# Shaping a minibinder for ribosomal protein L27

Our target was 60S ribosomal protein L27, a component of the large subunit of the eukaryotic ribosome. The site combined nonpolar side chains on its strands with neighbouring loops, exposed backbone and the end of the chain.

Target sequence: MGKFIKSGKVVLVLNGRYAGKKALIVKNYDEGSTDKQYGHALVAGISRYPLKVTKRMGKKRSAKRSKIKPFVKVINYNHLMPTRYSVDVPLDKQNINKDIFRDPSLKRKALREVKSKFEERYKSGKNKWFFQKLRF

Starting binder, a helical protein of 67 residues: SPEEEAKRKAYRIISSFLRRVFSPEELRRYPRKLLRLIEILVELAPDASEEEMESWARGLVRIVKRQ

In silico complex, binder last:
Amino acid sequence: MGKFIKSGKVVLVLNGRYAGKKALIVKNYDEGSTDKQYGHALVAGISRYPLKVTKRMGKKRSAKRSKIKPFVKVINYNHLMPTRYSVDVPLDKQNINKDIFRDPSLKRKALREVKSKFEERYKSGKNKWFFQKLRF
Amino acid sequence: SPEEEAKRKAYRIISSFLRRVFSPEELRRYPRKLLRLIEILVELAPDASEEEMESWARGLVRIVKRQ
Repeated sequence: MGKFIKSGKVVLVLNGRYAGKKALIVKNYDEGSTDKQYGHALVAGISRYPLKVTKRMGKKRSAKRSKIKPFVKVINYNHLMPTRYSVDVPLDKQNINKDIFRDPSLKRKALREVKSKFEERYKSGKNKWFFQKLRF
Repeated sequence: SPEEEAKRKAYRIISSFLRRVFSPEELRRYPRKLLRLIEILVELAPDASEEEMESWARGLVRIVKRQ
């Protein structure tokens, strides 16, 4: 199970700026690539988690609390803990790939898509454990 | 139950590891954080091998220490 890092798997980041944050695997590179000769993955994760919303909240407060700050990053497998959870959020790999790190405009576009798809999934009520902040 | 057995396994592995990493004074100061690491491993990776648990626990300890 821990050696099965595949698209859609939820991982916990263990080191760096996003340590303690959840992410999903967008693309894995088990044998490395021309620029990285070790196992690594492109991940899309949650930097700032949404707050809980209740049925009693008005539309304005509910919308504000449902906002998600995403991140995208390439991370060495040694800094990822695979979990038993998977999330099937449909991320377009033409927009969310390694090339985005070469161009800030592409990265901003990728982050907008990740944010949109994550917020849509959160509002649907699915995958609640992915959207819950892991507290240490 | 399987969940309780996984929790006992994780407790044995993590407590042994943490005694190698933390002084007795640190362990007494952070007993709830020790339990929290066990809960995280049981919840997220219940089928992890001892080797996997120790490897991931190193990363989790770094996270706990930074807080």

All the structures and binding effects you will meet here were computed, and none was measured.

The binder initially engaged through helices 3 and 4. Its Arg36 and Ile40 held the target's terminal Phe136, its Leu44 lay against the target's Met81, Thr83 and Tyr85, and its Trp56, Leu60 and Ile63 gathered around the target's Leu14. Each variant was compared with the parent sequence, meaning the best design up to that point.

## 1. p.Lys9Arg + p.Tyr11Phe

We begin in helix 1, where p.Lys9Arg + p.Tyr11Phe left predicted affinity about the same. Neither position had a steady target contact before or after. Elsewhere, the target's Arg84 gained a salt bridge with binder Glu3 but also came near the positive binder Lys7, effects that may have cancelled. The parent sequence stayed.

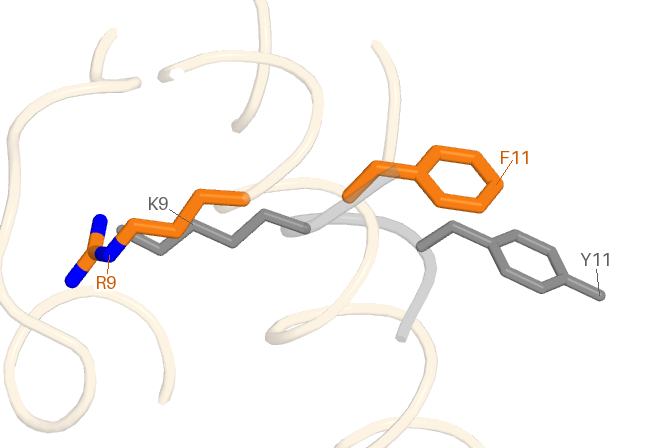
Here are p.Lys9Arg + p.Tyr11Phe, with old side chains gray and new ones orange; target residues, blue in close-ups, were too distant to draw. The close-ups each come from a single predicted structure, whose polar contacts are dashed; the description keeps to bonds found in a majority of the models.

## 2. p.Glu52Ala + p.Leu60Met

The helix 4 pair p.Glu52Ala + p.Leu60Met underperformed in silico and was dropped. Position 52 gave up only a glancing contact with target Gly2. Leu60 had touched both Leu14 and Phe136 on the target, whereas methionine kept only Phe136. Branched leucine may have fitted that space better, though the two substitutions were not separated.

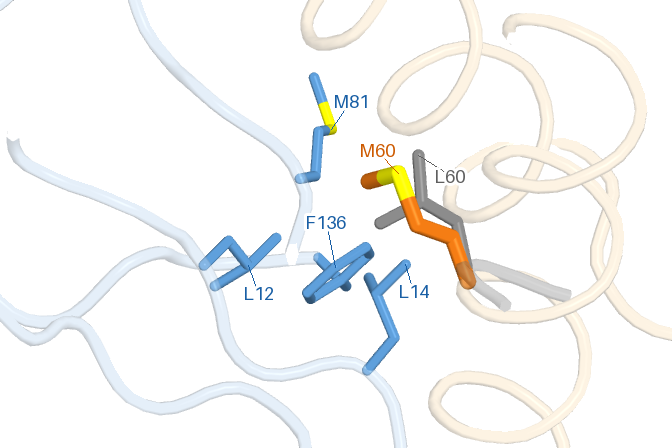
The p.Leu60Met substitution with target Leu12, Leu14, Met81 and Phe136.

## 3. p.Leu44His

With p.Leu44His, in helix 3, predicted affinity was higher. Histidine preserved leucine's contacts with target Met81, Thr83 and Tyr85, added packing against Arg84 and Trp129, and still hydrogen-bonded to the Arg84 backbone. A flat ring with polar nitrogens plausibly suited this mixture of nonpolar side chains and exposed backbone. This variant became the parent sequence.

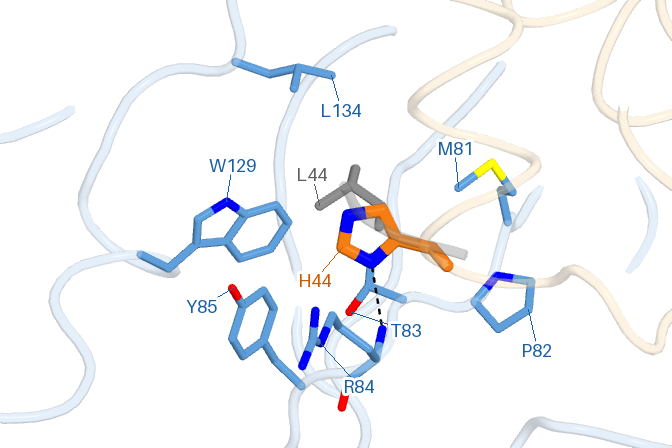
The p.Leu44His substitution among target residues including Met81, Arg84, Tyr85 and Trp129.

## 4. p.His44Ser

At the same position, p.His44Ser made the modelled interaction weaker. Serine hydrogen-bonded to the target's Pro82 backbone, but of histidine's packing partners it retained only Thr83. Binder Glu43 also lost its salt bridge to target Arg84. A hydrogen bond apparently could not replace the ring's broad surface, and His44 stayed.

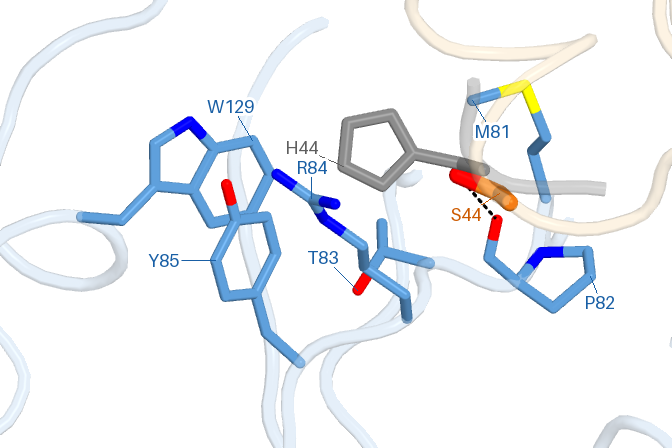
A view of p.His44Ser with target Met81 through Tyr85 and Trp129.

## 5. p.Lys9Arg

Tried alone, p.Lys9Arg outperformed the parent sequence in silico and was carried forward. Neither side chain at this helix 1 position held a target contact. Elsewhere, binder Glu52 gained packing against target Met1, while binder Trp56 and Leu60 lost target Phe4 and Met81, respectively. These contacts offered no clear explanation.

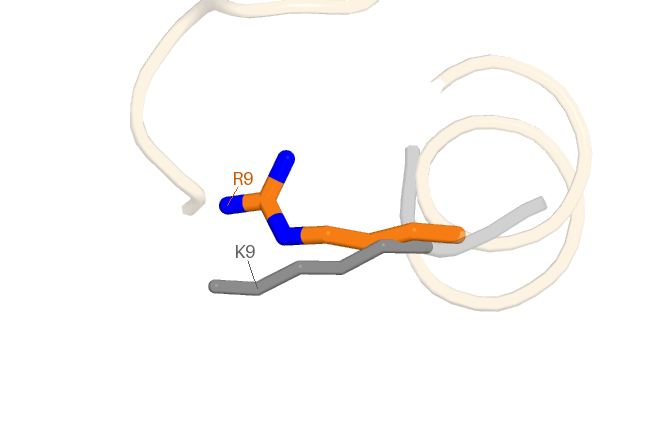
The p.Lys9Arg substitution, with no target residue near enough to draw.

## 6. p.Arg62Glu

Reversing a helix 4 charge with p.Arg62Glu made little difference to predicted affinity. Arginine had only grazed the target's Leu14 and Asn15, and glutamate made no lasting contact, so there was probably little to lose. Arg62 was retained.

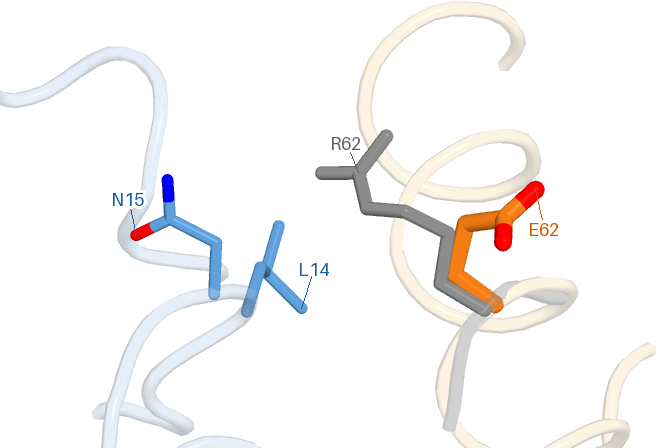
The p.Arg62Glu substitution beside target Leu14 and Asn15.

## 7. p.Pro31Arg

The p.Pro31Arg variant roughly matched the parent sequence in silico and was not adopted. Proline and arginine differ greatly in shape and charge, but neither engaged the target from this position in helix 3.

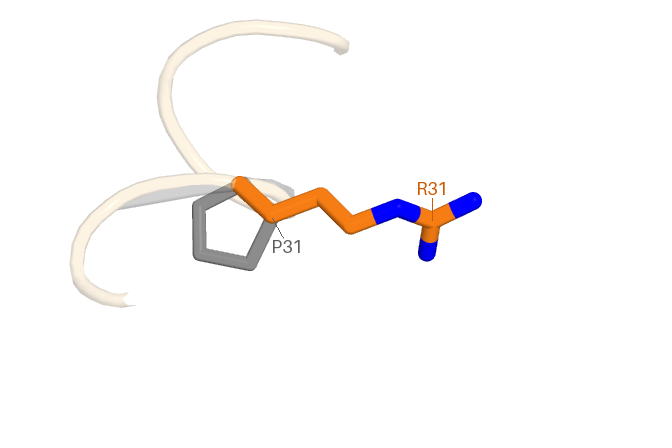
A view of p.Pro31Arg, with no target residue in drawing range.

## 8. p.Arg36Pro

Further along helix 3, p.Arg36Pro gave a far lower predicted affinity. Arginine had hydrogen-bonded to the backbone of target Arg135 and rested against Phe136, and proline did neither. Proline also lacks the backbone NH that helices use for hydrogen bonding, so it may have disturbed the helix as well. The parent sequence kept Arg36.

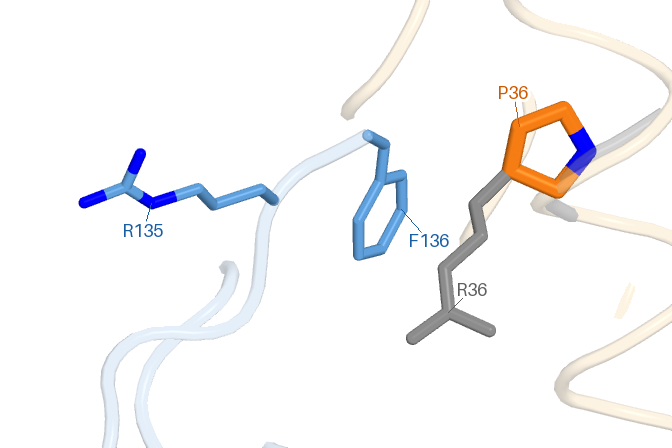
The p.Arg36Pro substitution with target Arg135 and Phe136.

## 9. p.Trp56Val

The modelled interaction became far weaker with p.Trp56Val, in helix 4. Tryptophan had spanned the target's Met1, Leu14, Met81 and Pro82 and hydrogen-bonded to the Leu80 backbone. Valine reached only Leu14 and Met81. It was presumably too small for this broad patch, and its side chain had no hydrogen bond donor. Trp56 remained.

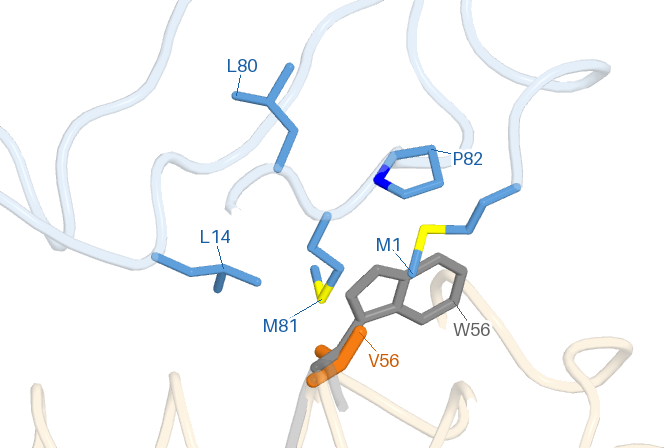
A view of p.Trp56Val with target Met1, Leu14, Leu80, Met81 and Pro82.

## 10. p.Glu43Phe

Back in helix 3, p.Glu43Phe left the modelled interaction essentially unchanged. Glutamate had lain against target Arg84 and formed a salt bridge with it. Phenylalanine kept that packing, added target Tyr85 and made a backbone hydrogen bond to Arg84. The trade seemed about even, and Glu43 stayed.

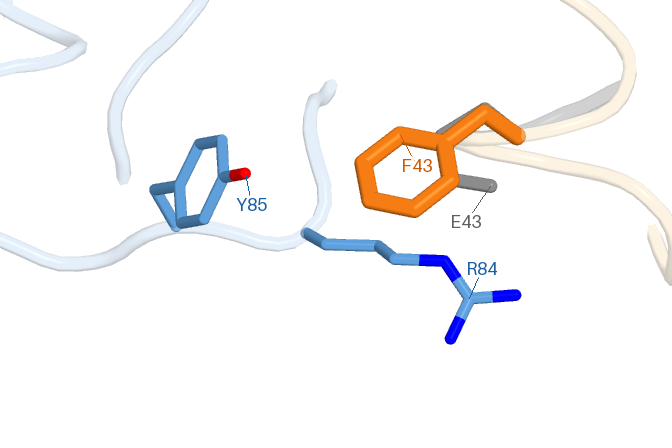
The p.Glu43Phe substitution beside target Arg84 and Tyr85.

## 11. p.Leu60Pro

The p.Leu60Pro variant underperformed by a wide margin in silico and was discarded. Leucine's contact with target Leu14 disappeared, proline found no steady partner, and the binder settled differently on the target. A proline within helix 4 probably distorted the stretch that also presented Trp56 and Ile63.

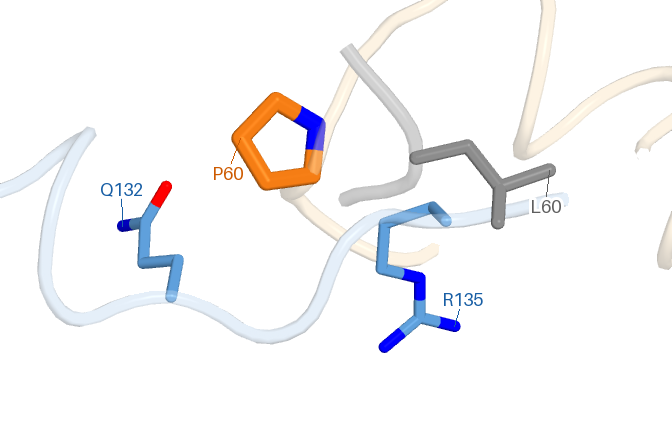
The p.Leu60Pro substitution, with the old binder laid onto the new placement and target Gln132 and Arg135 drawn.

## 12. p.Phe22Leu + p.Leu37Val

Together, p.Phe22Leu + p.Leu37Val made the modelled interaction stronger, and both entered the parent sequence. Loop position 22 had no steady target contact in either form, while position 37, in helix 3, touched target Phe136 in both. Binder Trp56 and Leu60 picked up target Phe4 and Phe136, respectively, and binder Ile63 lost target Gly20. The smaller side chains may have let the helices settle differently, but neither substitution could be credited alone.

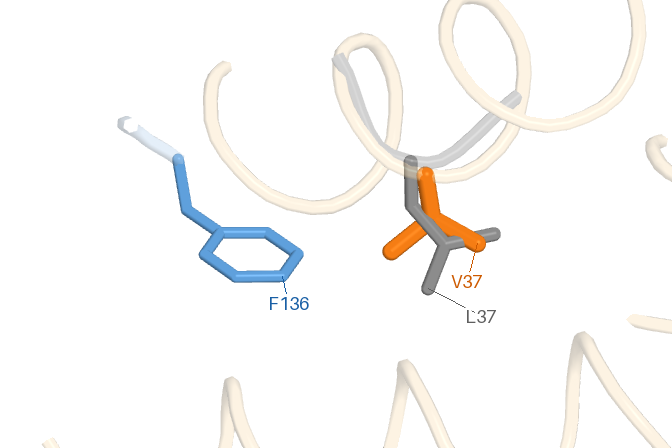
The p.Leu37Val substitution next to target Phe136.

## 13. p.Arg36His + p.Leu60Lys

Predicted affinity was far lower for p.Arg36His + p.Leu60Lys, and neither was kept. The binder could not be placed reliably, so its new contacts were unknown. Histidine may have been too short to reach the target's Arg135 backbone as arginine had, and lysine would have brought a charge to where leucine met the nonpolar target Leu14 and Phe136. Either or both could have been responsible.

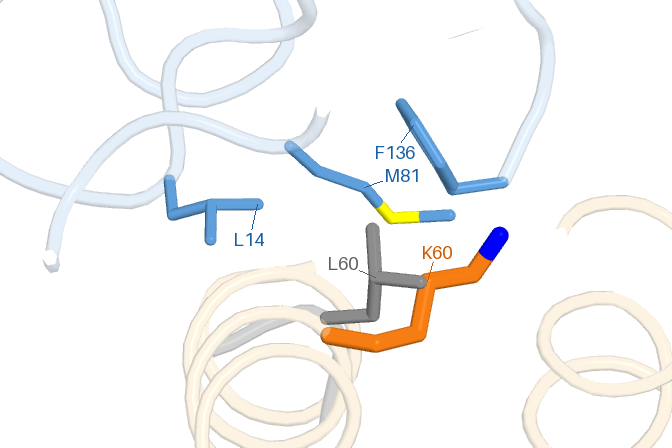
A view of p.Leu60Lys with target Leu14, Met81 and Phe136.

## 14. p.His44Leu

Restoring the starting residue through p.His44Leu weakened the modelled interaction. Leucine touched target Met81, Thr83, Tyr85 and, this time, Trp129. It kept a backbone hydrogen bond with target Arg84 but did not pack against that residue. Binder Lys33 and Val37 also lost target Phe136, and binder Ile40 lost target Met81. Histidine's advantage therefore seemed to involve Arg84 and the seating of helix 3 more than Trp129. His44 was retained.

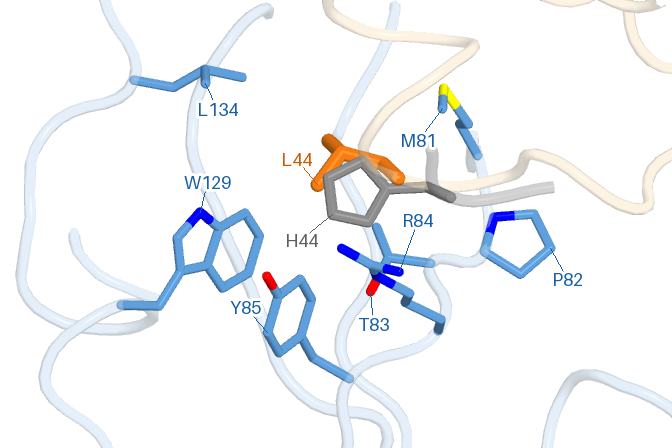
The p.His44Leu substitution among target residues including Met81, Arg84, Tyr85 and Trp129.

## 15. p.Ile40Tyr + p.Trp56Leu

The combination p.Ile40Tyr + p.Trp56Leu underperformed in silico and was set aside. Tyrosine kept target Leu134 and Phe136 and exchanged Met81 for Arg135, hydrogen-bonding to its backbone. Leucine at 56 held target Met1 and Met81 but lost Phe4, Leu14, Pro82 and the Leu80 hydrogen bond. That loss resembled the one with valine, although tyrosine's own effect remained unknown.

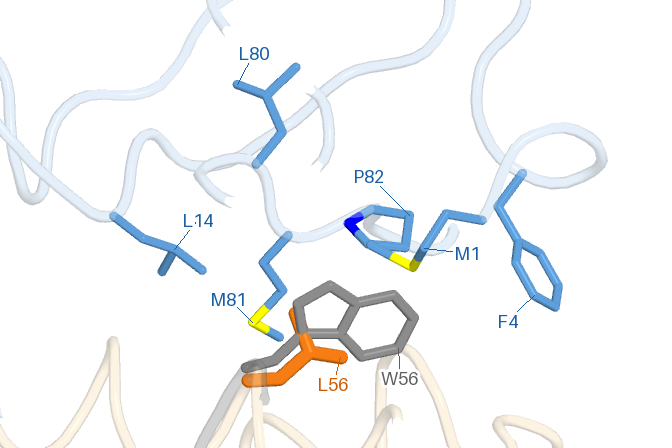
The p.Trp56Leu substitution with target Met1, Phe4, Leu14, Leu80, Met81 and Pro82.

## 16. p.Glu43Phe + p.His44Phe

With p.Glu43Phe + p.His44Phe, predicted affinity was much lower, and the parent sequence stood. Phe43 touched target Tyr85 but could not form the Arg84 salt bridge. Phe44 kept target Thr83, Tyr85 and Trp129 while losing packing against Met81 and Arg84, and binder Trp56 lost its hydrogen bond to target Leu80. Since p.Glu43Phe alone had been neutral in an earlier parent sequence, the likelier cause was the larger, nonpolar ring at 44, or the two rings together.

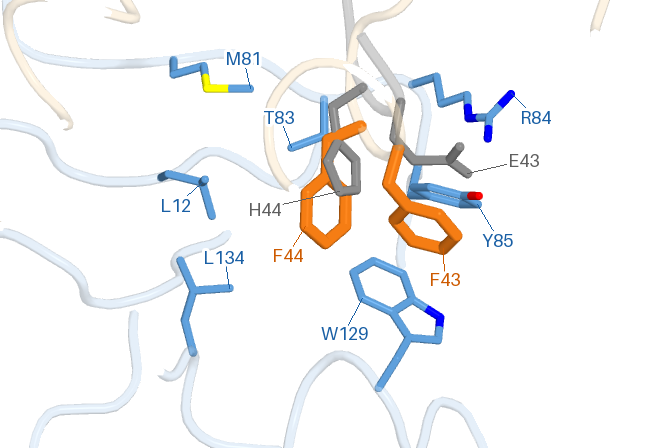
A view of p.Glu43Phe + p.His44Phe with target residues including Met81, Thr83, Arg84, Tyr85 and Trp129.

## What this target wants from a binder

The best design was variant 12, carrying p.Lys9Arg + p.Phe22Leu + p.Leu37Val + p.Leu44His. It far outperformed the start in silico, and its interface was predicted with confidence.

Final sequence: SPEEEAKRRAYRIISSFLRRVLSPEELRRYPRKLLRVIEILVEHAPDASEEEMESWARGLVRIVKRQ

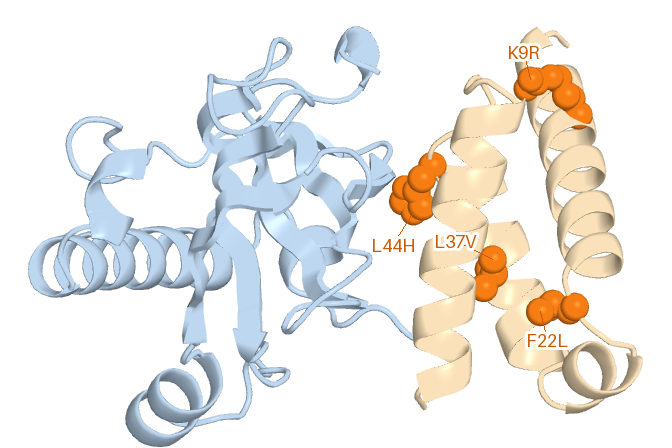
The whole final complex, with the target pale blue, the binder pale orange and side chains that differ from the start as orange spheres.

So what should you take away? In helix 3, the predictions favored a long hydrogen bond donor, Arg36, reaching the target's Arg135 backbone, and a compact polar ring, His44, against target Met81, Thr83, Arg84 and Tyr85. In helix 4, they favored the broad ring of Trp56, which combined nonpolar packing with a hydrogen bond to the target's Leu80 backbone. Around these, the binder's aliphatic Val37, Ile40, Leu41, Leu60, Ile63 and Val64 together covered target Leu14, Met81 and Phe136.

The models tolerated the single substitutions tried at binder positions 31, 43 and 62. They argued against proline at 36 or 60, a smaller side chain at 56, and serine or leucine at 44. Phenylalanine at 44, histidine at 36, and methionine or lysine at 60 also looked unfavorable, though that evidence came only from paired substitutions.